# Minibinder design against UPF0303 protein Krad_4062

A histidine on a loop marks this site on the bacterial UPF0303 protein Krad_4062. Around it lie several arginines and a helix that mixes small side chains with acidic ones. All structures and outcomes here were computed, with each design judged at its modelled interface, and none was measured.

Target sequence: MDTDDLLARLTAEEADLVLDRFDEDDAWRLGSLLVQRARSRDLAVAVAIRRNGQRLFHAALPGSVADHDAWLQRKMNVVDRFGHASYLVGTRARRGGGEFDVDARVDPREFAAHGGAFPLRVRGVGVVGAVAVSGLPEADDHALVVEVLAEFLRG

Starting binder: SEKEAMAKRLLEIAKRIRDTDLSEEDVAIFFKVLQENKDIPEEDKAKLREEYALYLALQEEKKKN

The predicted pose of the binder on its target:
Amino acid sequence: MDTDDLLARLTAEEADLVLDRFDEDDAWRLGSLLVQRARSRDLAVAVAIRRNGQRLFHAALPGSVADHDAWLQRKMNVVDRFGHASYLVGTRARRGGGEFDVDARVDPREFAAHGGAFPLRVRGVGVVGAVAVSGLPEADDHALVVEVLAEFLRG
Amino acid sequence: SEKEAMAKRLLEIAKRIRDTDLSEEDVAIFFKVLQENKDIPEEDKAKLREEYALYLALQEEKKKN
Repeated sequence: MDTDDLLARLTAEEADLVLDRFDEDDAWRLGSLLVQRARSRDLAVAVAIRRNGQRLFHAALPGSVADHDAWLQRKMNVVDRFGHASYLVGTRARRGGGEFDVDARVDPREFAAHGGAFPLRVRGVGVVGAVAVSGLPEADDHALVVEVLAEFLRG
Repeated sequence: SEKEAMAKRLLEIAKRIRDTDLSEEDVAIFFKVLQENKDIPEEDKAKLREEYALYLALQEEKKKN
């Protein structure tokens, strides 16, 4: 996929996948749907939801490892800092020919601009947190999050 | 048709972009890619150009104090 085509898709996803609210019950429902979908596909992933610095959901599925938890945090830190999906942030940096860590002046031990974390954006408020998956190639981590969030928004 | 449903969806998204904090460069790339998409009918491309013009006008207004 062309980088511009990917950026256009990522841009569309962020404009489209906007919430009206996101409380603890929403986090349980979204997290549970993510786990259900990942289990149905036998995926060795970890999932997390964080809002305003608070862990609202975390699950490690069979086959995941401790390093996946570190990746979840590093990807969600990108969302919290930059206000956009970790895949969009990383793709934008690569399009420019630069290195994300250097250009953004961030510690790579704490930030990873790779697909798999997506902003929890609330209409009229802004970004309040992130939902994330770790354990697959970055495009697949991102796609799983977006697929499940879209389903969650349909009810 | 499938192409008509896709174009209608993309027009809905284009209208929502005005209410986002996405960079002007990312928005420009989004609209550029849609104009180059051979599966989007020309009449819908015209509507997308109108949406981009509205976006640009709103951005110019935001630059005024």

The 65-residue binder met the target with helix 1, helix 2 and the loop between them. Each round changed the running best, initially this design.

## Round 1: K32F

In our computational screen, K32F was predicted to weaken binding greatly. Binder Lys32, on helix 2, had formed a salt bridge with target Asp4, which phenylalanine cannot do. The variant could not be placed reliably, so the size of the drop went unexplained.

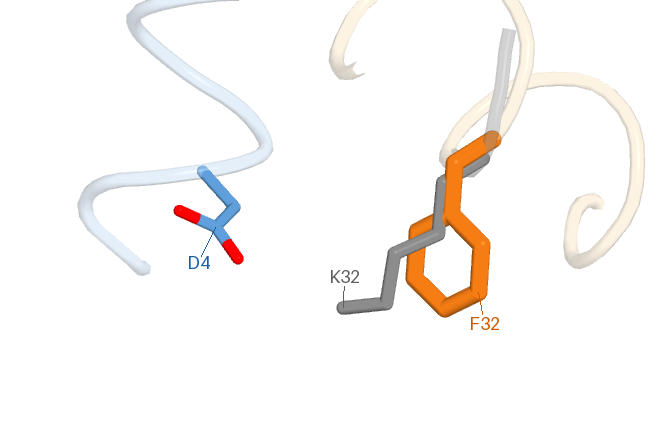
K32F beside target Asp4, with the old side chain gray, the new one orange and the target blue. Only one of the repeated predictions is pictured each time, with dashes for its possible hydrogen bonds; the text goes by what most predictions agree on, which may be fewer bonds.

## Round 2: I13N + D21E

With I13N + D21E, predicted affinity fell far below the running best. Binder Ile13 in helix 1 had rested on target Ala12 and Asp16, and the binder's loop residue Asp21 had paired with target Arg121. No dependable binding mode emerged, and either the lost hydrophobic surface or the longer acid could have been responsible.

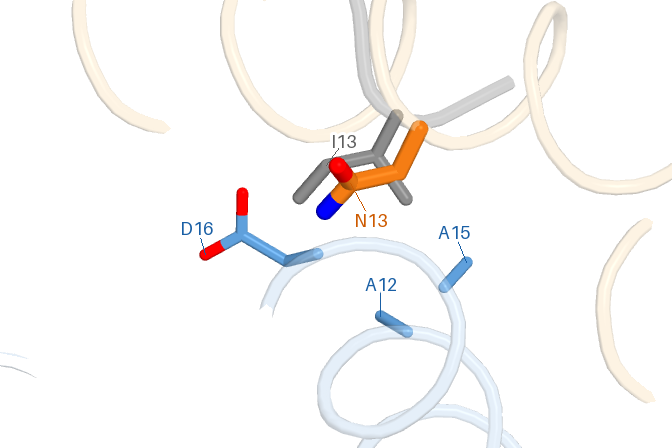
I13N with target Ala12, Ala15 and Asp16.

## Round 3: E25Q + I29L

The E25Q + I29L variant bound the target worse in the model. On binder helix 2, neutral Gln25 only grazed target Arg95, formerly the salt-bridge partner of Glu25. Leu29 kept the isoleucine's contacts with target Asp4, Leu7 and Arg95, but binder Lys32 lost its bridge to Asp4. Both changes may have contributed.

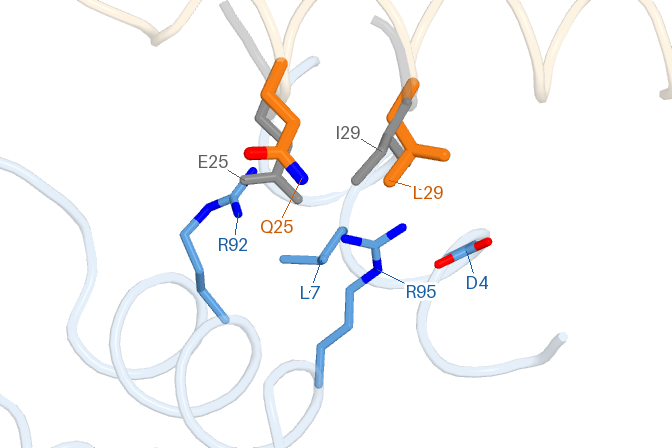
E25Q + I29L with target Asp4, Leu7, Arg92 and Arg95.

## Round 4: D21T

D21T compromised predicted affinity. Binder Asp21 had formed a salt bridge with target Arg121, whereas the uncharged threonine merely brushed Arg121 and His84. The lost charge pairing was the likely cost.

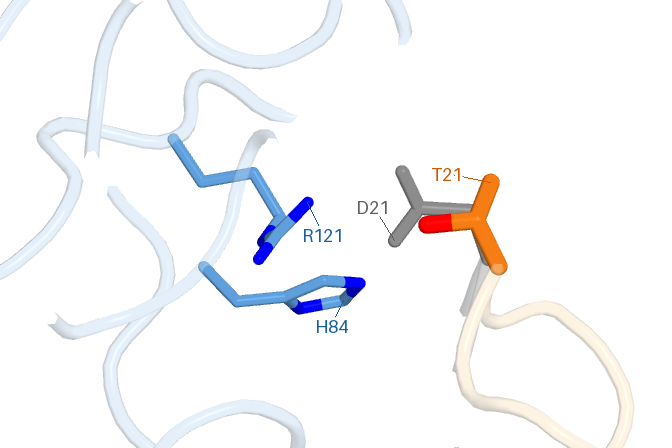
D21T with target His84 and Arg121.

## Round 5: L22F

L22F was predicted to strengthen binding. In the binder's loop, Leu22 had lain against target Thr11 and His84, and phenylalanine reached Glu14 as well. A broad, flat ring probably covered this patch better, although binder Thr20 lost contact with target Ala15 and binder Phe30 with Thr11. This variant became the running best.

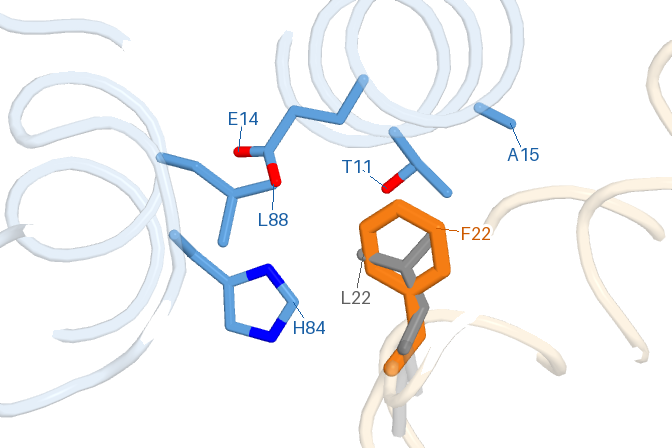
L22F with target Thr11, Glu14 and His84.

## Round 6: R16F + F30W

R16F + F30W sharply lowered computed affinity. Binder Arg16 in helix 1 had formed a salt bridge with target Asp16 and a hydrogen bond to its backbone. Phenylalanine gave these up, lying against target Ala15, Val18 and Arg121. On helix 2, Trp30 kept target Ala8 but lost Ala12. Lost polar bonds and an ill-fitting larger ring were both plausible causes.

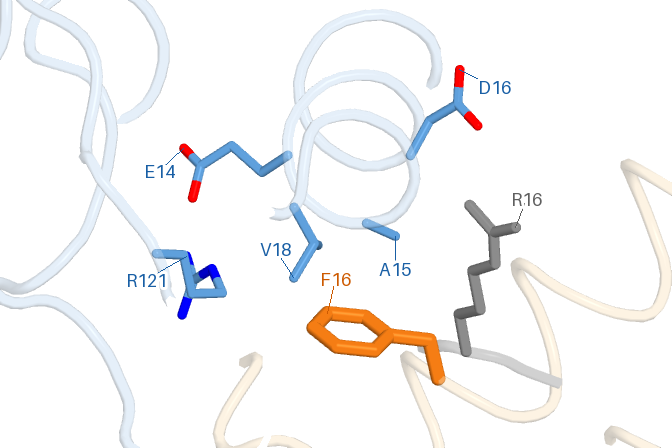
R16F with target Ala15, Asp16, Val18 and Arg121.

## Round 7: F22Y

The F22Y variant was modelled as binding much worse. The ring kept target Thr11, Glu14 and His84, and tyrosine added hydrogen bonds to the backbone of Thr11 and Ala15. Binder Thr20 lost contact with target Arg121, but the contacts did not account for so large a drop.

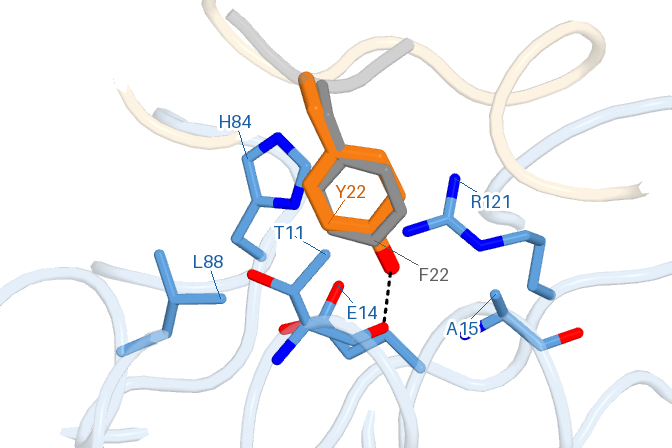
F22Y with target Thr11, Glu14, Ala15 and His84.

## Round 8: A7S + S23E

A7S + S23E boosted predicted affinity. Binder position 7, in helix 1, had no lasting target contact either way. In the loop, Ser23 had only skimmed target Arg92, while the longer Glu23 settled against it, and binder Phe22 gained target Ala15. An acid beside an arginine plausibly helped, but neither change was tested alone. Both were carried forward.

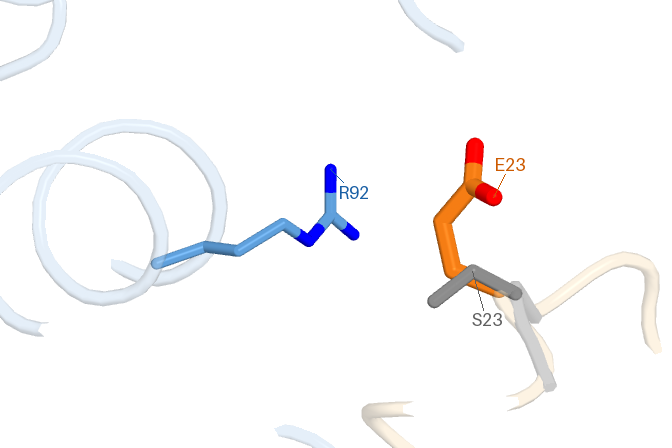
S23E with target Arg92.

## Round 9: I17T + V33D

I17T + V33D was predicted to weaken binding greatly. Binder Ile17 in helix 1 had leaned on target Thr11, which threonine hardly reached. Val33 in helix 2 had covered target Asp4, Asp5 and Ala8, and aspartate put a like charge near Asp5. The binder shifted, and its Arg16 and Lys32 salt bridges broke. Repulsion and poorer packing may both have mattered.

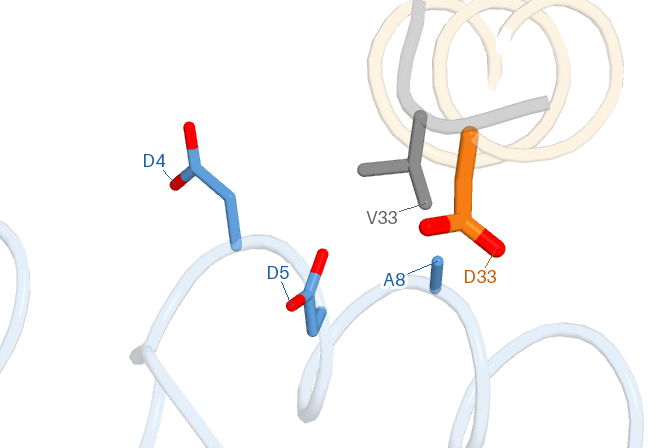
V33D with target Asp4, Asp5 and Ala8.

## Round 10: D26W + I29D

D26W + I29D left computed affinity far below the running best. On binder helix 2, Trp26 traded the aspartate's salt bridge with target Arg92 for packing against His84, Leu88, Val89 and Arg92. Asp29 abandoned the isoleucine's place on target Asp4, Leu7 and Arg95 to pair with Arg92. The binder moved, and its Arg9 and Arg16 lost bonds to target Asp16, which the new contacts apparently could not offset.

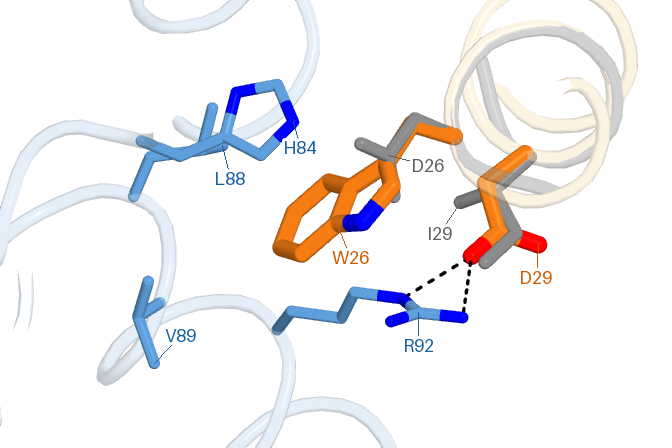
D26W + I29D with target His84, Leu88, Val89 and Arg92, the old binder laid onto the new pose.

## Round 11: D26W

The D26W variant also bound much worse in the model, so this change alone sufficed for a large loss. Tryptophan touched target His84, Leu88 and Arg92, but the salt bridge was gone, as was the backbone hydrogen bond from binder Asp21 to His84. A compact acid seemed to suit Arg92 better than a bulky ring.

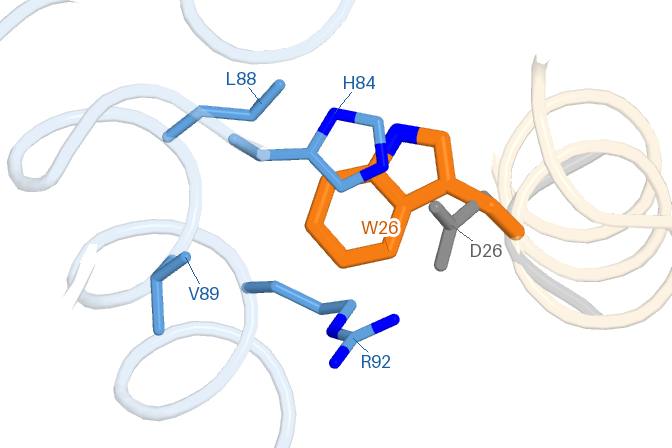
D26W with target His84, Leu88 and Arg92, the old binder laid onto the new pose.

## Round 12: E12Q

E12Q spared predicted affinity and was not adopted. Neither side chain at this helix 1 position of the binder made steady target contact, which probably explained why the charge mattered little.

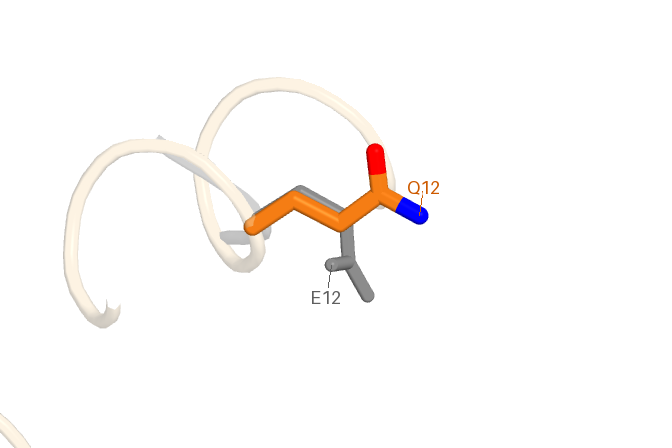
E12Q, with no target residue close enough to draw.

## Round 13: I29L

I29L alone was predicted to weaken binding. Leucine kept target Asp4 and Leu7 but lost Arg95, and binder Glu23 lost target Arg92. As in round 3, binder Lys32 lost its bridge to Asp4, suggesting that isoleucine's branching helped seat helix 2.

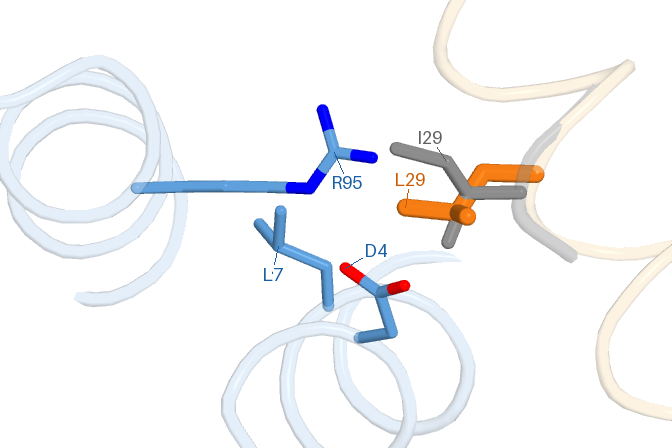
I29L with target Asp4, Leu7 and Arg95.

## Round 14: F22H

F22H neither raised nor lowered computed affinity appreciably. Histidine kept target Thr11, Glu14 and His84 but lost Ala15 and Leu88, while binder Thr20 gained Ala15 and a backbone hydrogen bond to Arg121. A smaller flat ring apparently served, but the running best kept phenylalanine.

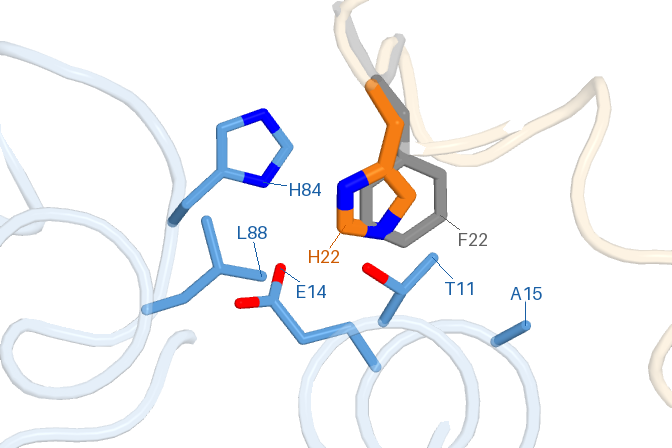
F22H with target Thr11, Glu14, Ala15, His84 and Leu88.

## Round 15: R9A + K32I

The R9A + K32I variant was expected to bind worse. Binder Arg9 in helix 1 had paired with target Asp16, and Lys32 with target Asp4. Neither replacement held a target contact. Losing the salt bridges probably outweighed any relief from removing the lysine's charge near target Arg95, though the changes were not separated.

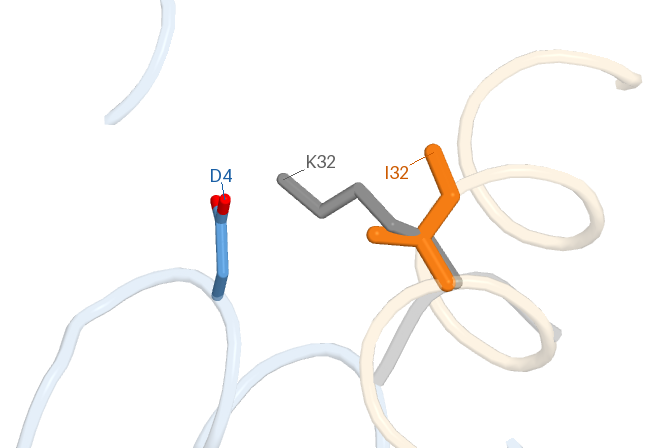
K32I with target Asp4.

## Round 16: T20I

T20I boosted modelled affinity. In the binder's loop, threonine had rested on target Arg121, and isoleucine also reached Ala15. The larger nonpolar side chain likely suited the alanine's methyl group and the arginine's hydrocarbon stem. This variant became the running best.

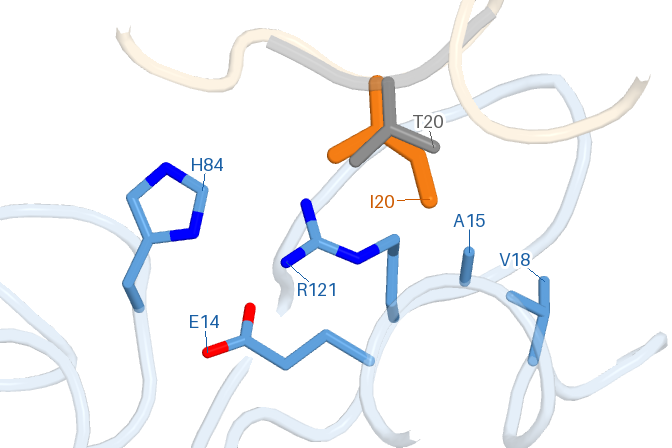
T20I with target Ala15 and Arg121.

## Round 17: F22L

F22L was predicted to weaken binding. Leucine kept target Thr11 and His84 but lost Glu14 and Ala15, and binder Val33 slipped off target Asp5. This mirrored round 5, again suggesting that a ring covered the patch better.

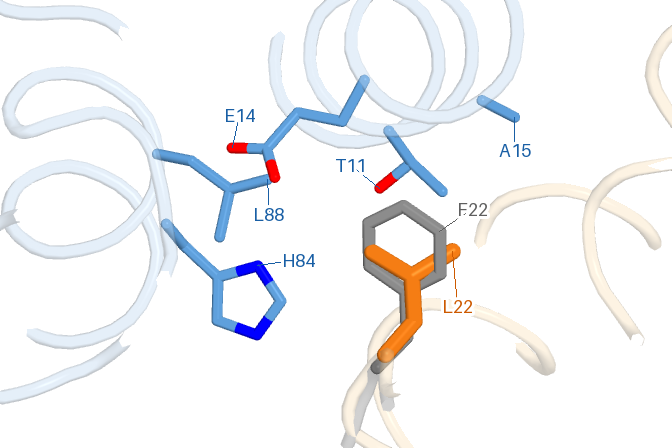
F22L with target Thr11, Glu14, Ala15 and His84.

## Round 18: F22A + D26P

F22A + D26P lowered predicted affinity drastically, and no trustworthy pose was found. Alanine removed the ring that had faced target His84, while proline removed the acid paired with target Arg92 and may have disturbed helix 2. Their shares could not be separated.

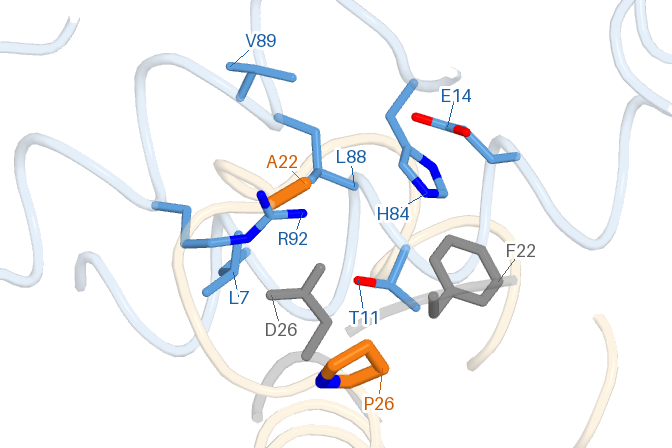
F22A + D26P with target Thr11, Glu14, His84 and Arg92, the variant laid onto the earlier design's pose.

## Round 19: F22Y

This time, the F22Y variant bound about the same in the model and was not adopted. Tyrosine made the same contacts as in round 7, and binder Arg16 gained a hydrogen bond to the backbone of target Ala15. The running best now carried A7S + T20I + S23E, so tolerance for tyrosine may have depended on its surroundings.

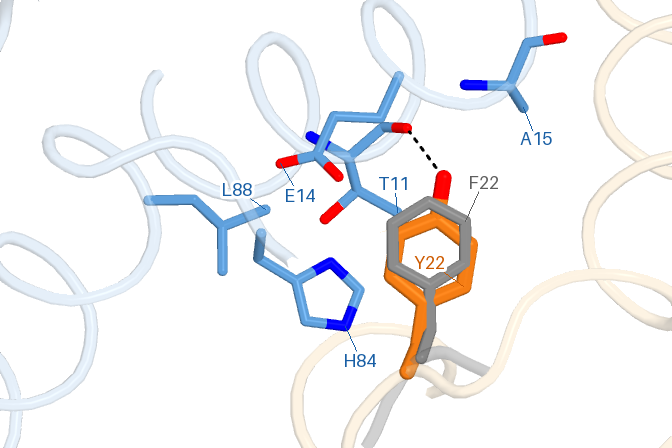
F22Y with target Thr11, Glu14, Ala15 and His84.

## Final design

The best design, from round 16, carried A7S + T20I + L22F + S23E. It had a confidently modelled interface and was predicted to bind far better than the start.

Final binder: SEKEAMSKRLLEIAKRIRDIDFEEEDVAIFFKVLQENKDIPEEDKAKLREEYALYLALQEEKKKN

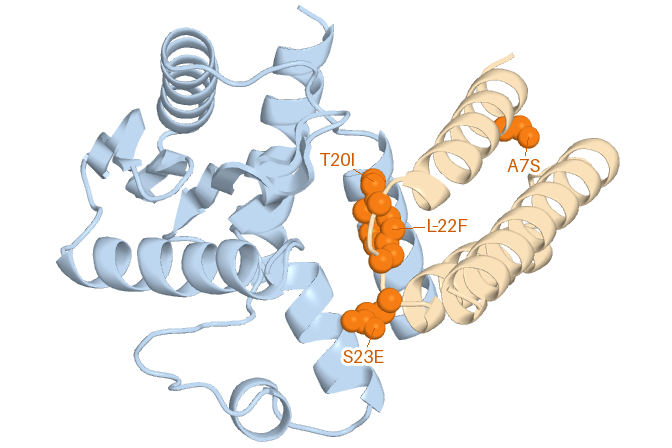
The final complex, with the target pale blue, the binder pale orange and the changed side chains as orange spheres.

## What the target wants

In the binder's loop, the predictions favored a flat ring at 22 against target Thr11, Glu14 and His84. Phenylalanine beat leucine, histidine was comparable, and tyrosine was inconsistent. They also favored isoleucine at 20 against target Ala15 and Arg121, aspartate at 21 and, less certainly, glutamate at 23.

On the helices, they favored keeping Asp26 opposite target Arg92 and Lys32 opposite target Asp4, with Ile29 over target Leu7. Evidence from paired changes also supported binder Arg9 and Arg16 near target Asp16, Glu25 near target Arg95, and nonpolar Ile13, Ile17, Phe30 and Val33 along the target's helix.

The predictions argued against trading salt bridges for bulky rings, swapping Ile29 for leucine and, more tentatively, putting polar or acidic side chains in the nonpolar positions.